# Fitting a minibinder to Shewanella TonB

The site on Shewanella TonB, an energy transducer, mixed strand, loop and helix, with hydrophobic and charged side chains close together. A binder had to bury nonpolar surface there while replacing the hydrogen bonds that polar groups would otherwise make with water.

Target sequence: MKYVMSAFALLALTACQSTGSSDNPEYAGLTMTDGEMSKAKWRQLERYEPIYPKSDAKNRRVGCATLEYVITPDYQVQNIEVIDASRSSFANAARKSIRKWSWQQVPTGNLQQPIKTRTRFEFCINDGSGNCANEKLLNNSQCSGTDVISVVGTLIRAS

Starting 69-residue binder: QKGLTRFKDKEDDKYLILLQGYSEEDFKELIEKTGIKSEYTISKEDIEKIIKYFKKNGPSEFLKKIKEE

Folding the sequences together gives this model.
């Protein structure tokens, strides 16, 4: 009876498994490297911003998402996990954008081992007052992370 | 990357356009070159000016998305 307490921990681990078809259990234990994507070796990677979710833009919703992901030495992106998100739609948009970055433009040999890192995405609707300026988006966020991609939209109503 | 997404406002049955990836300076240039006002109702002609501007000055891949949406 006293030796069975480990079984409950196993159930919790199963519930926390990563989403997506690209998950590799070997990477679950990698230590997160903060600020990796700011390093010069990623200079040729074009990190296209997420497409602003239509429903959120239409309703002028703003927010953030922080995603953790693993980059393999052959530039496969695996184990994408949501660390923080103000809305699931922002997290989903960010996940899609990470998969579409220009990984094929990065020279071979930048990584010898898989690396785990995080990127924070800040979604903002520009109202013309400077409300979406970088310094404002960096300083007041619900989401963690020092590697920030701003996703700024401006709405124009047509008749 | 710069882009434009068009969709209908379901309460207004008119167009709503999201411009994404524009800095303050880029947006001011867009307004100056096309003569539209941001966040206000614009005419059908003004929408066509925006599309024409993007065909000349925007990334070609993102312009394909404008046509599809």

All structures and binding effects described here came from computer predictions of the complex, not from experiment. Each variant was compared with the parent, the best design up to that point. Mutations always refer to the binder, and target residues are marked as TonB's.

## Y15→F and Y40→F

These mutations removed the hydroxyls from a tyrosine in the second strand and another in a loop. Neither had assignable contacts, because the starting design could not be placed reliably on TonB. Predicted binding was essentially unchanged, and the placement stayed uncertain.

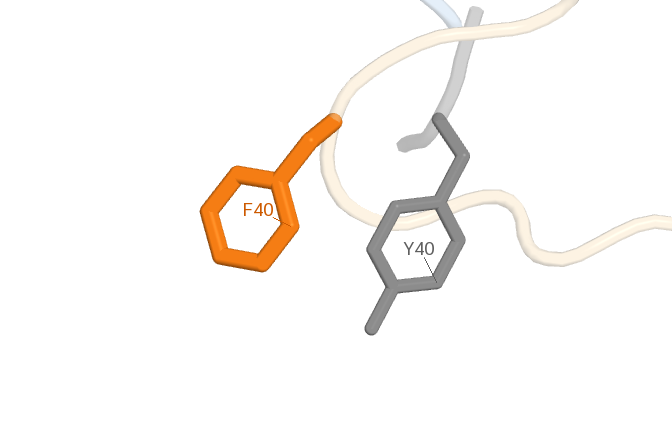
Y40→F, with no target residue near enough to draw; close-ups show old side chains in gray, new ones in orange and target residues in blue. Throughout, dashed lines are the polar contacts of just the one model drawn; a bond that most other predictions lack is treated as absent in the text.

## Q1→I

The N-terminal glutamine, with no established partner, became a hydrophobic isoleucine. The variant performed about like the parent in silico. It too lacked a dependable docking position.

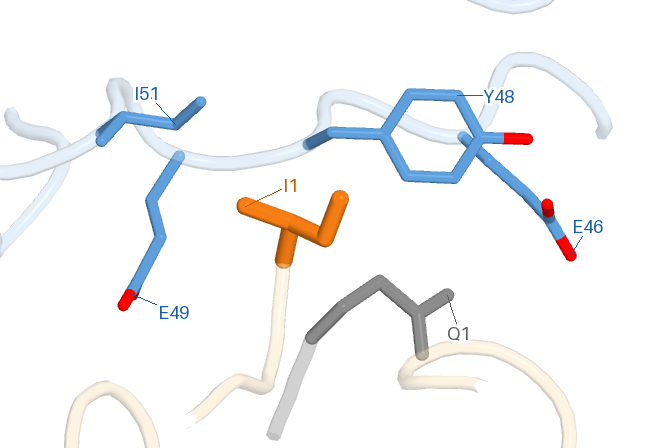
Q1→I with TonB E46, Y48, E49 and I51.

## D12→S

Serine removed a negative charge from a loop whose contacts were unknown. This made no appreciable difference to predicted binding, and the complex remained poorly defined.

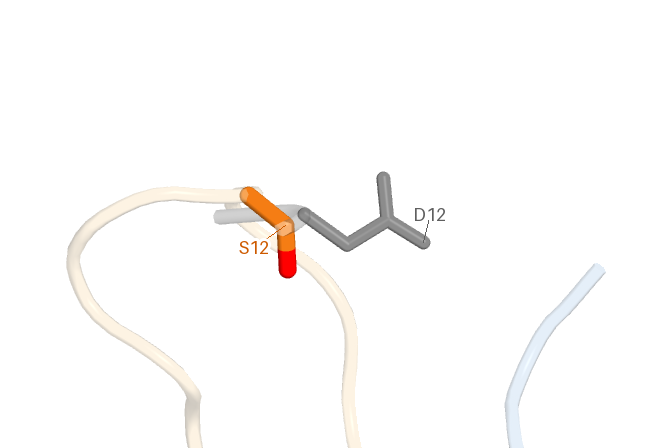
D12→S in an overlay, with no target residue near enough to draw.

## Y15→F

Y15, still without a known partner, was now changed alone. The variant was neither a better nor a poorer predicted binder. F15 did lie against TonB A158 and share a backbone hydrogen bond with it, but the starting design remained the parent.

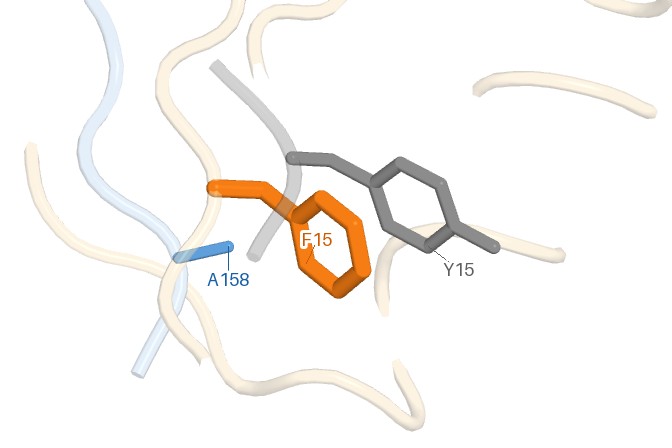
Y15→F beside TonB A158.

## K10→R and L19→I

One mutation preserved a loop's positive charge, and the other moved the branch point of a second-strand side chain. Neither original residue had defined contacts. Predicted binding stayed level, and again no reliable complex emerged.

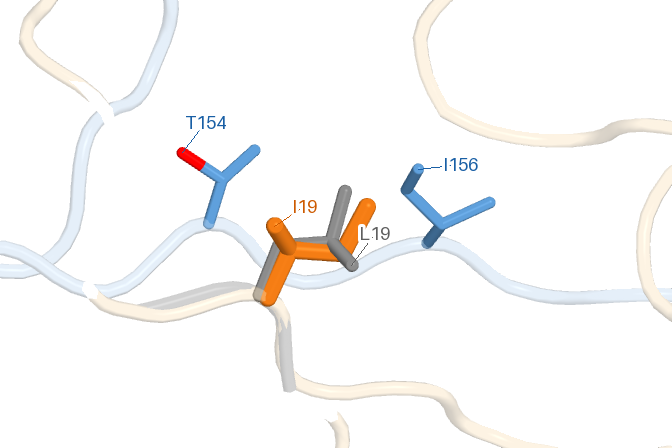
L19→I with TonB T154 and I156.

## L18→F

L18, also in the second strand and without assignable contacts, became aromatic. The modelled interface improved dramatically, and this variant became the parent.

F18 settled among TonB Y52, A57, I125, G153, T154 and L155. Alanine and glycine leave room beside their larger neighbours, and a broad, rigid ring probably filled that space better than leucine, anchoring the binder's strand.

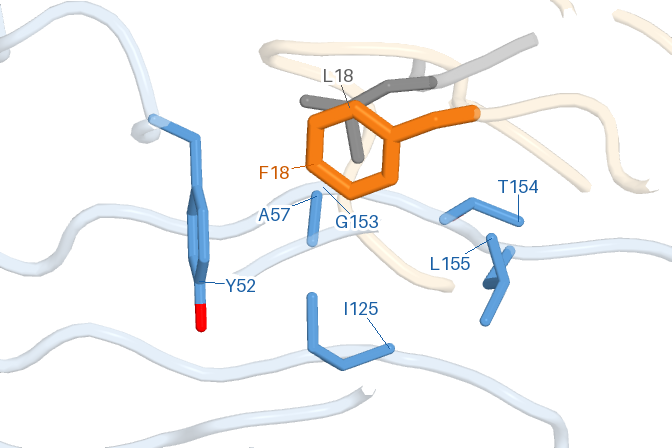
L18→F among TonB Y52, A57, I125, G153, T154 and L155.

## Y15→L and F27→Y

Y15 had touched TonB A158 and bonded to its backbone, while F27, in the first helix, rested on TonB T154 and I156. The double mutant outperformed the parent in silico, and both changes were carried forward.

L15 kept only the backbone bond, and Y27 had the same partners as F27. Elsewhere, D12 gained a salt bridge to TonB R157, K14 and I42 gained hydrogen bonds to TonB S159, and L16 lost contact with TonB L155. The benefit may have come from a slight reseating of the binder, but could not be assigned to either mutation.

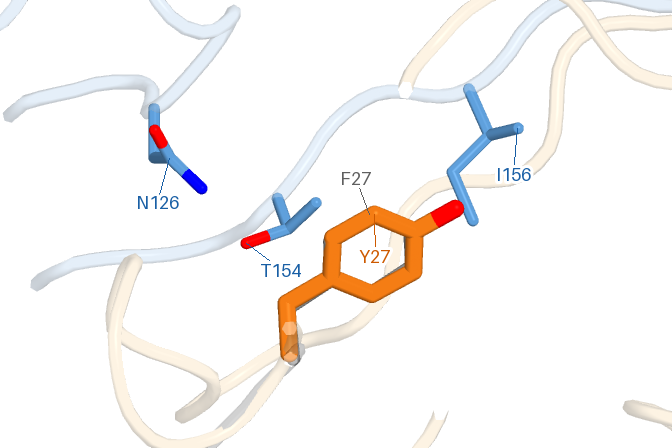
F27→Y with TonB N126, T154 and I156.

## Y27→S and Y40→Q

Y27 covered TonB T154 and I156. Y40 lay across TonB N126, D127, G128 and T154, hydrogen-bonding to N126 and, backbone to backbone, to R157. With both rings replaced, predicted binding was much weaker.

S27 only grazed TonB T154, and Q40 only grazed TonB D127. Smaller polar side chains presumably could not cover the same surface, although their separate costs were unknown.

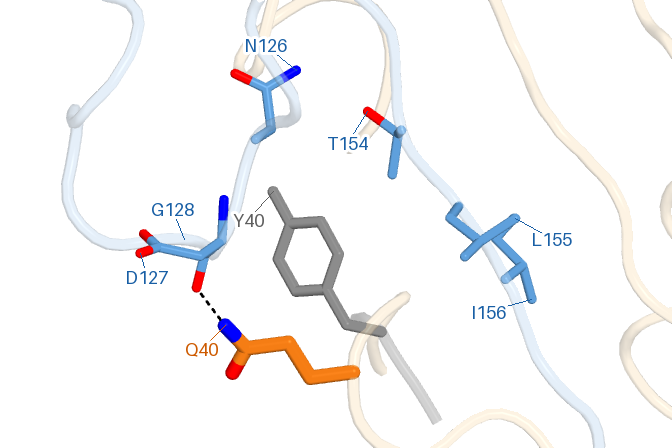
Y40→Q with TonB N126, D127, G128 and T154–I156.

## D12→E and F18→N

D12, the salt-bridge partner of TonB R157, was lengthened, and F18, in the pocket by TonB Y52 and L155, became asparagine. The variant was a far poorer predicted binder and could no longer be placed reliably. A small amide in a largely nonpolar pocket was the likelier cause, though E12 may have contributed.

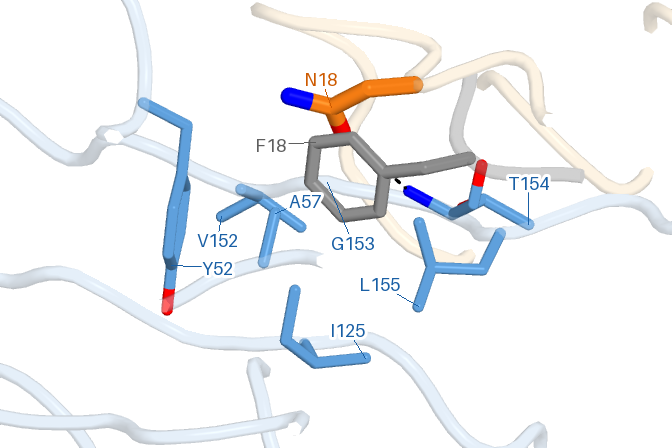
F18→N with TonB Y52, A57, I125 and V152–L155.

## Y22→I and Y40→T

The loop residue Y22 hydrogen-bonded through its backbone to TonB T154, and Y40 spanned TonB N126–G128 and T154. Replacing both was predicted to impair binding severely, and no trustworthy complex remained. Threonine lacked the ring's reach, and either β-branched residue might have disturbed a loop that supplied backbone bonds.

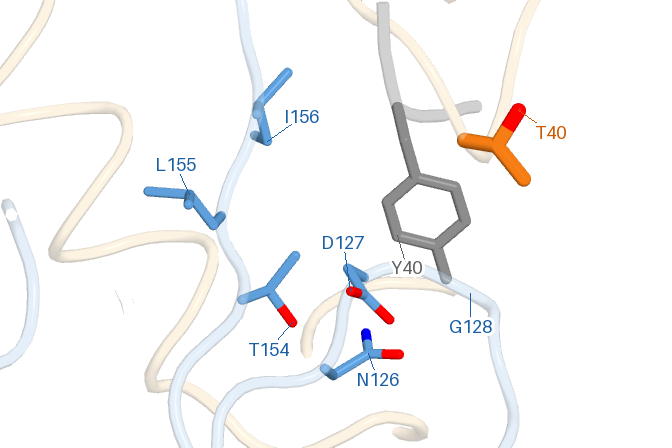
Y40→T in an overlay with TonB N126–G128 and T154–I156.

## F7→I and Y40→F

F7, in the first strand, lay on TonB's helix at K54, A57 and K58, while Y40 had its hydrogen bond to TonB N126. The modelled interface deteriorated sharply.

I7 no longer reached TonB A57. F40 retained TonB G128 and T154 but lost N126, D127 and the backbone bond to R157. The tyrosine hydroxyl may have held this loop in position, though the simultaneous change at position 7 left that uncertain.

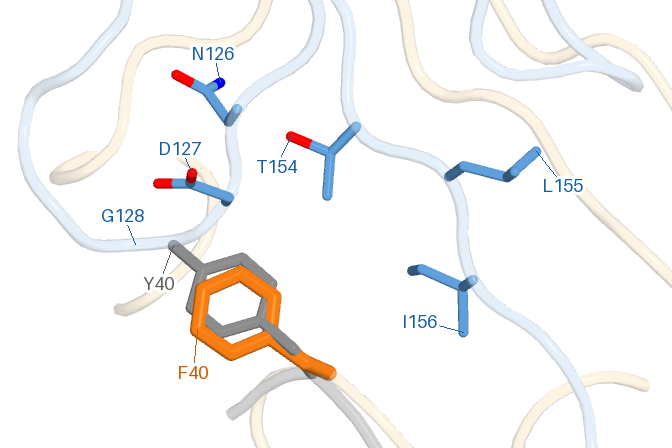
Y40→F with TonB N126–G128 and T154–I156.

## L15→F

L15, whose only contact was a backbone bond to TonB A158, regained an aromatic ring. This variant underperformed the parent in silico.

F15 kept the bond and added contact with TonB A158, but the D12 salt bridge to TonB R157 disappeared, as did the K14 hydrogen bond and T41 contact with TonB S159. Accommodating the ring probably shifted its neighbours, so an added local contact came at a wider cost.

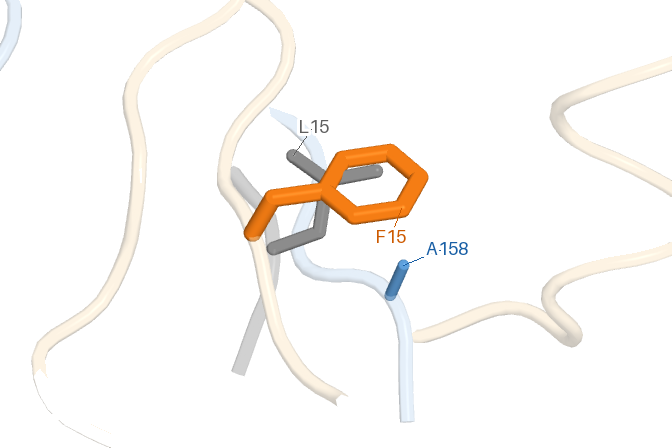
L15→F beside TonB A158.

## F18→P and L19→I

F18 filled its pocket, and L19 touched TonB I156 while pairing with the backbone of TonB T154. Predicted binding fell steeply when both were replaced, and the docking became uncertain. Proline removes the ring and fits poorly in a β-strand, which made it the main suspect, but the effect of I19 was not separated.

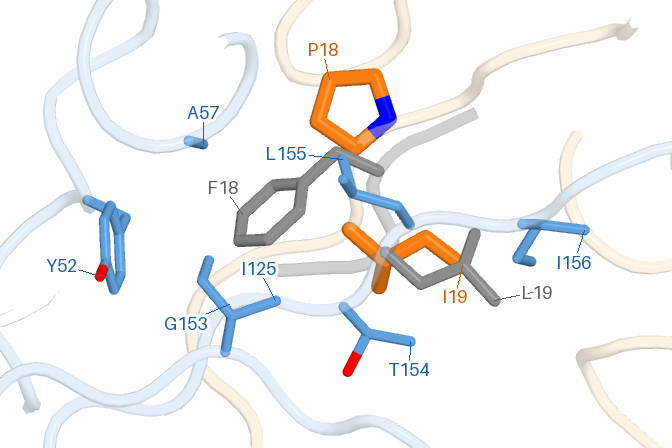
F18→P and L19→I with TonB Y52, A57, I125 and G153–I156.

## F7→Y and L15→Y

Tyrosine replaced both F7, on TonB K54, A57 and K58, and L15, paired with TonB A158. The result was a much poorer predicted binder.

Y7 touched only TonB K58. Y15 kept its backbone bond, but D9 and D12 both lost their salt bridges to TonB R157. That resembled the effect of F15, and the hydroxyl at position 7 may also have fitted badly against the helix.

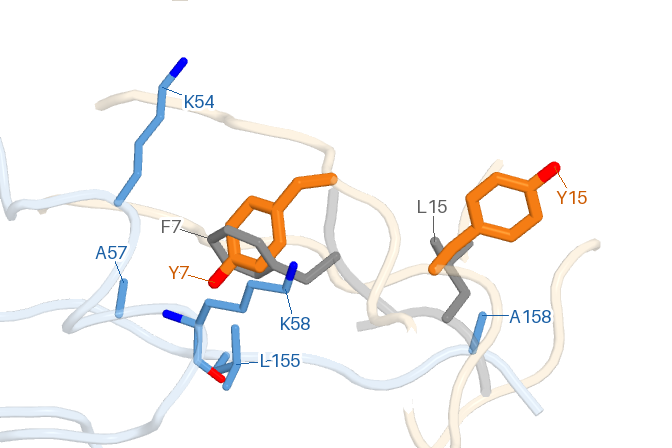
F7→Y and L15→Y with TonB K54, A57, K58, L155 and A158.

## K8→R and I17→L

K8 only brushed TonB K58, whereas I17 paired with the backbone of TonB I156. These chemically conservative mutations were predicted to impair binding greatly.

The binder adopted a different pose, in which R8 formed a salt bridge to TonB E49 and a hydrogen bond to the backbone of TonB V152, while L17 had no persistent partner. Arginine may have favored the alternative placement, or losing isoleucine's strand-favoring β-branch may have loosened the original.

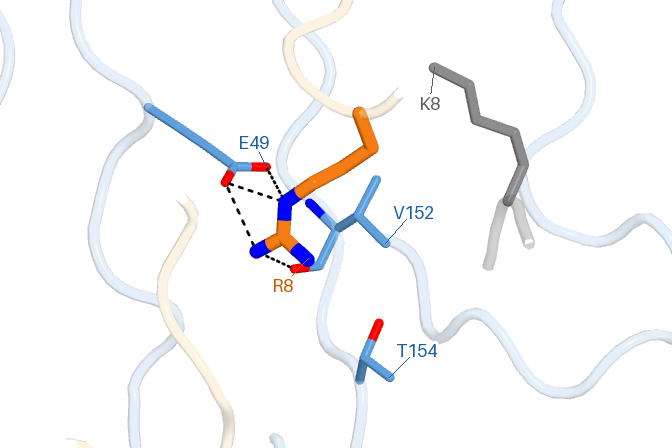
K8→R in an overlay with TonB E49, V152 and T154.

## K14→A and F18→L

K14 touched TonB S159 and hydrogen-bonded to its backbone, and F18 occupied the pocket. With both shortened, predicted binding was weaker.

A14 touched TonB R157 instead. L18 retained TonB A57, G153 and L155 but not Y52, I125 or T154. Leucine could therefore support docking in this background, although incomplete filling of the pocket and the lost lysine bond could each have contributed to the decline.

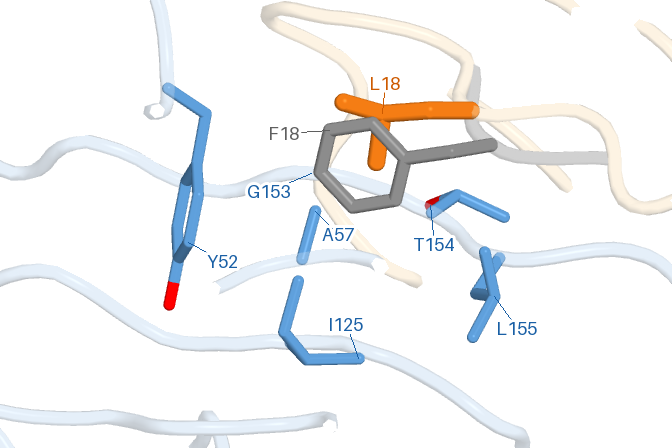
F18→L with TonB Y52, A57, I125 and G153–L155.

## L19→Q and Y27→F

L19 and Y27 both rested on TonB I156, and L19 also paired with the backbone of TonB T154. The variant badly underperformed in silico and had no dependable placement. Since F27 had been compatible with docking in an earlier parent, suspicion fell mainly on Q19, which would put a polar amide against a hydrophobic side chain.

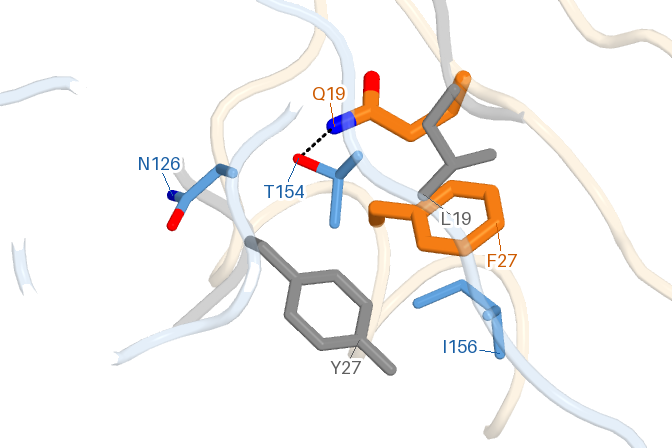
L19→Q and Y27→F with TonB N126, T154 and I156.

## Q1→E and D12→E

Q1 made glancing contact with TonB Y48 and E49, and D12 formed a salt bridge with TonB R157. With glutamate at both positions, the modelled interface deteriorated.

E1 still skimmed TonB E49, E12 had no lasting contact, and K14 lost its bond to TonB S159. Keeping the charge did not preserve the salt bridge, perhaps because the geometry suited the shorter aspartate. Repulsion between E1 and TonB E49 may have added to the cost.

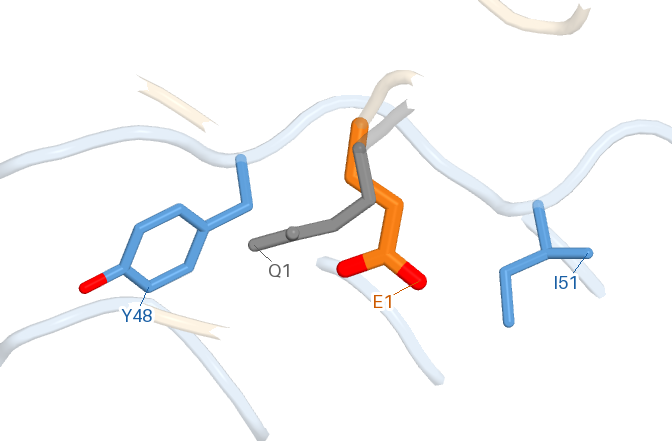
Q1→E with TonB Y48 and I51.

## I31→L and I42→L

I31, in the first helix, had no steady contact with the target. The loop residue I42 touched TonB I156 and made backbone hydrogen bonds with TonB R157 and S159. Predicted binding was stronger, and both mutations were kept.

The leucines had the same contacts as the isoleucines, so the interface offered no clear explanation. Leucine's greater helix propensity at position 31 or a subtly better fit at position 42 might have helped.

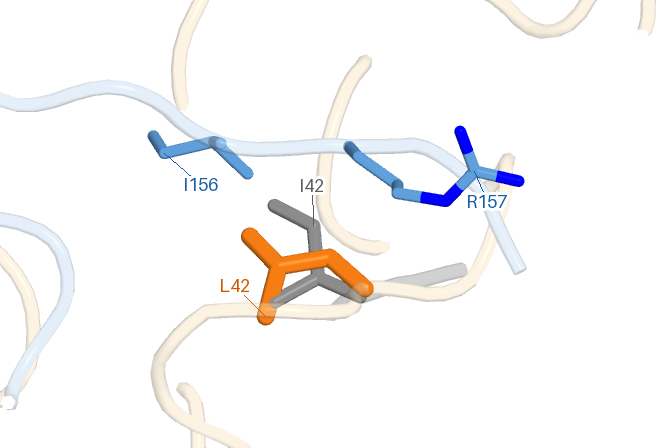
I42→L with TonB I156 and R157.

## The resulting design

That variant was the best overall, carrying Y15→L, L18→F, F27→Y, I31→L and I42→L. It was a far better predicted binder than the starting design and had a confidently modelled interface.

Final sequence: QKGLTRFKDKEDDKLLIFLQGYSEEDYKELLEKTGIKSEYTLSKEDIEKIIKYFKKNGPSEFLKKIKEE

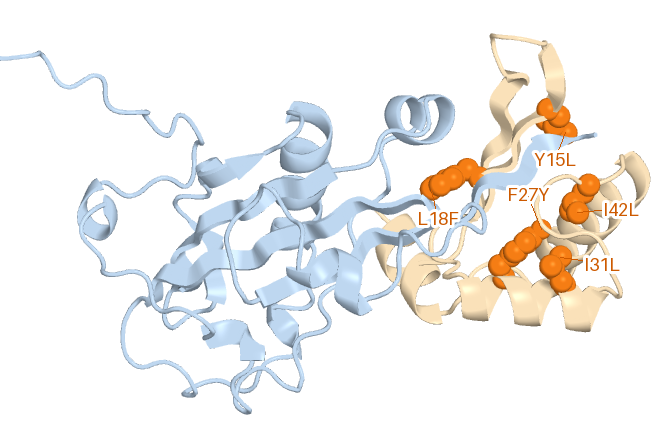
The final complex, with TonB in pale blue, the binder in pale orange and side chains that differ from the start as orange spheres.

## What the predictions favored

The predictions favored a binder that paired its backbone with TonB's strand from V152 to A158, using binder positions 15, 17, 19, 21 and 22, with further bonds from positions 40 and 42. The clearest side-chain preference was for phenylalanine at position 18, against TonB Y52, A57, G153 and L155. Leucine at position 15 did better than phenylalanine once the binder was docked.

Other preferences rested on paired mutations and were less certain. The favored design covered TonB I156 with the largely nonpolar I17, L19, Y27 and L42, laid F7 against TonB's helix, and used Y40 for both packing and a hydrogen bond at TonB N126. At the edge, D9 and D12 met the charge of TonB R157, and K14 reached TonB S159.

The models argued against polar residues or proline at position 18, a polar residue at 19, rings at 15, and loss of the rings at 7, 27 or 40. Even conservative substitutions called for caution where they might shift the strand pairing or a salt bridge.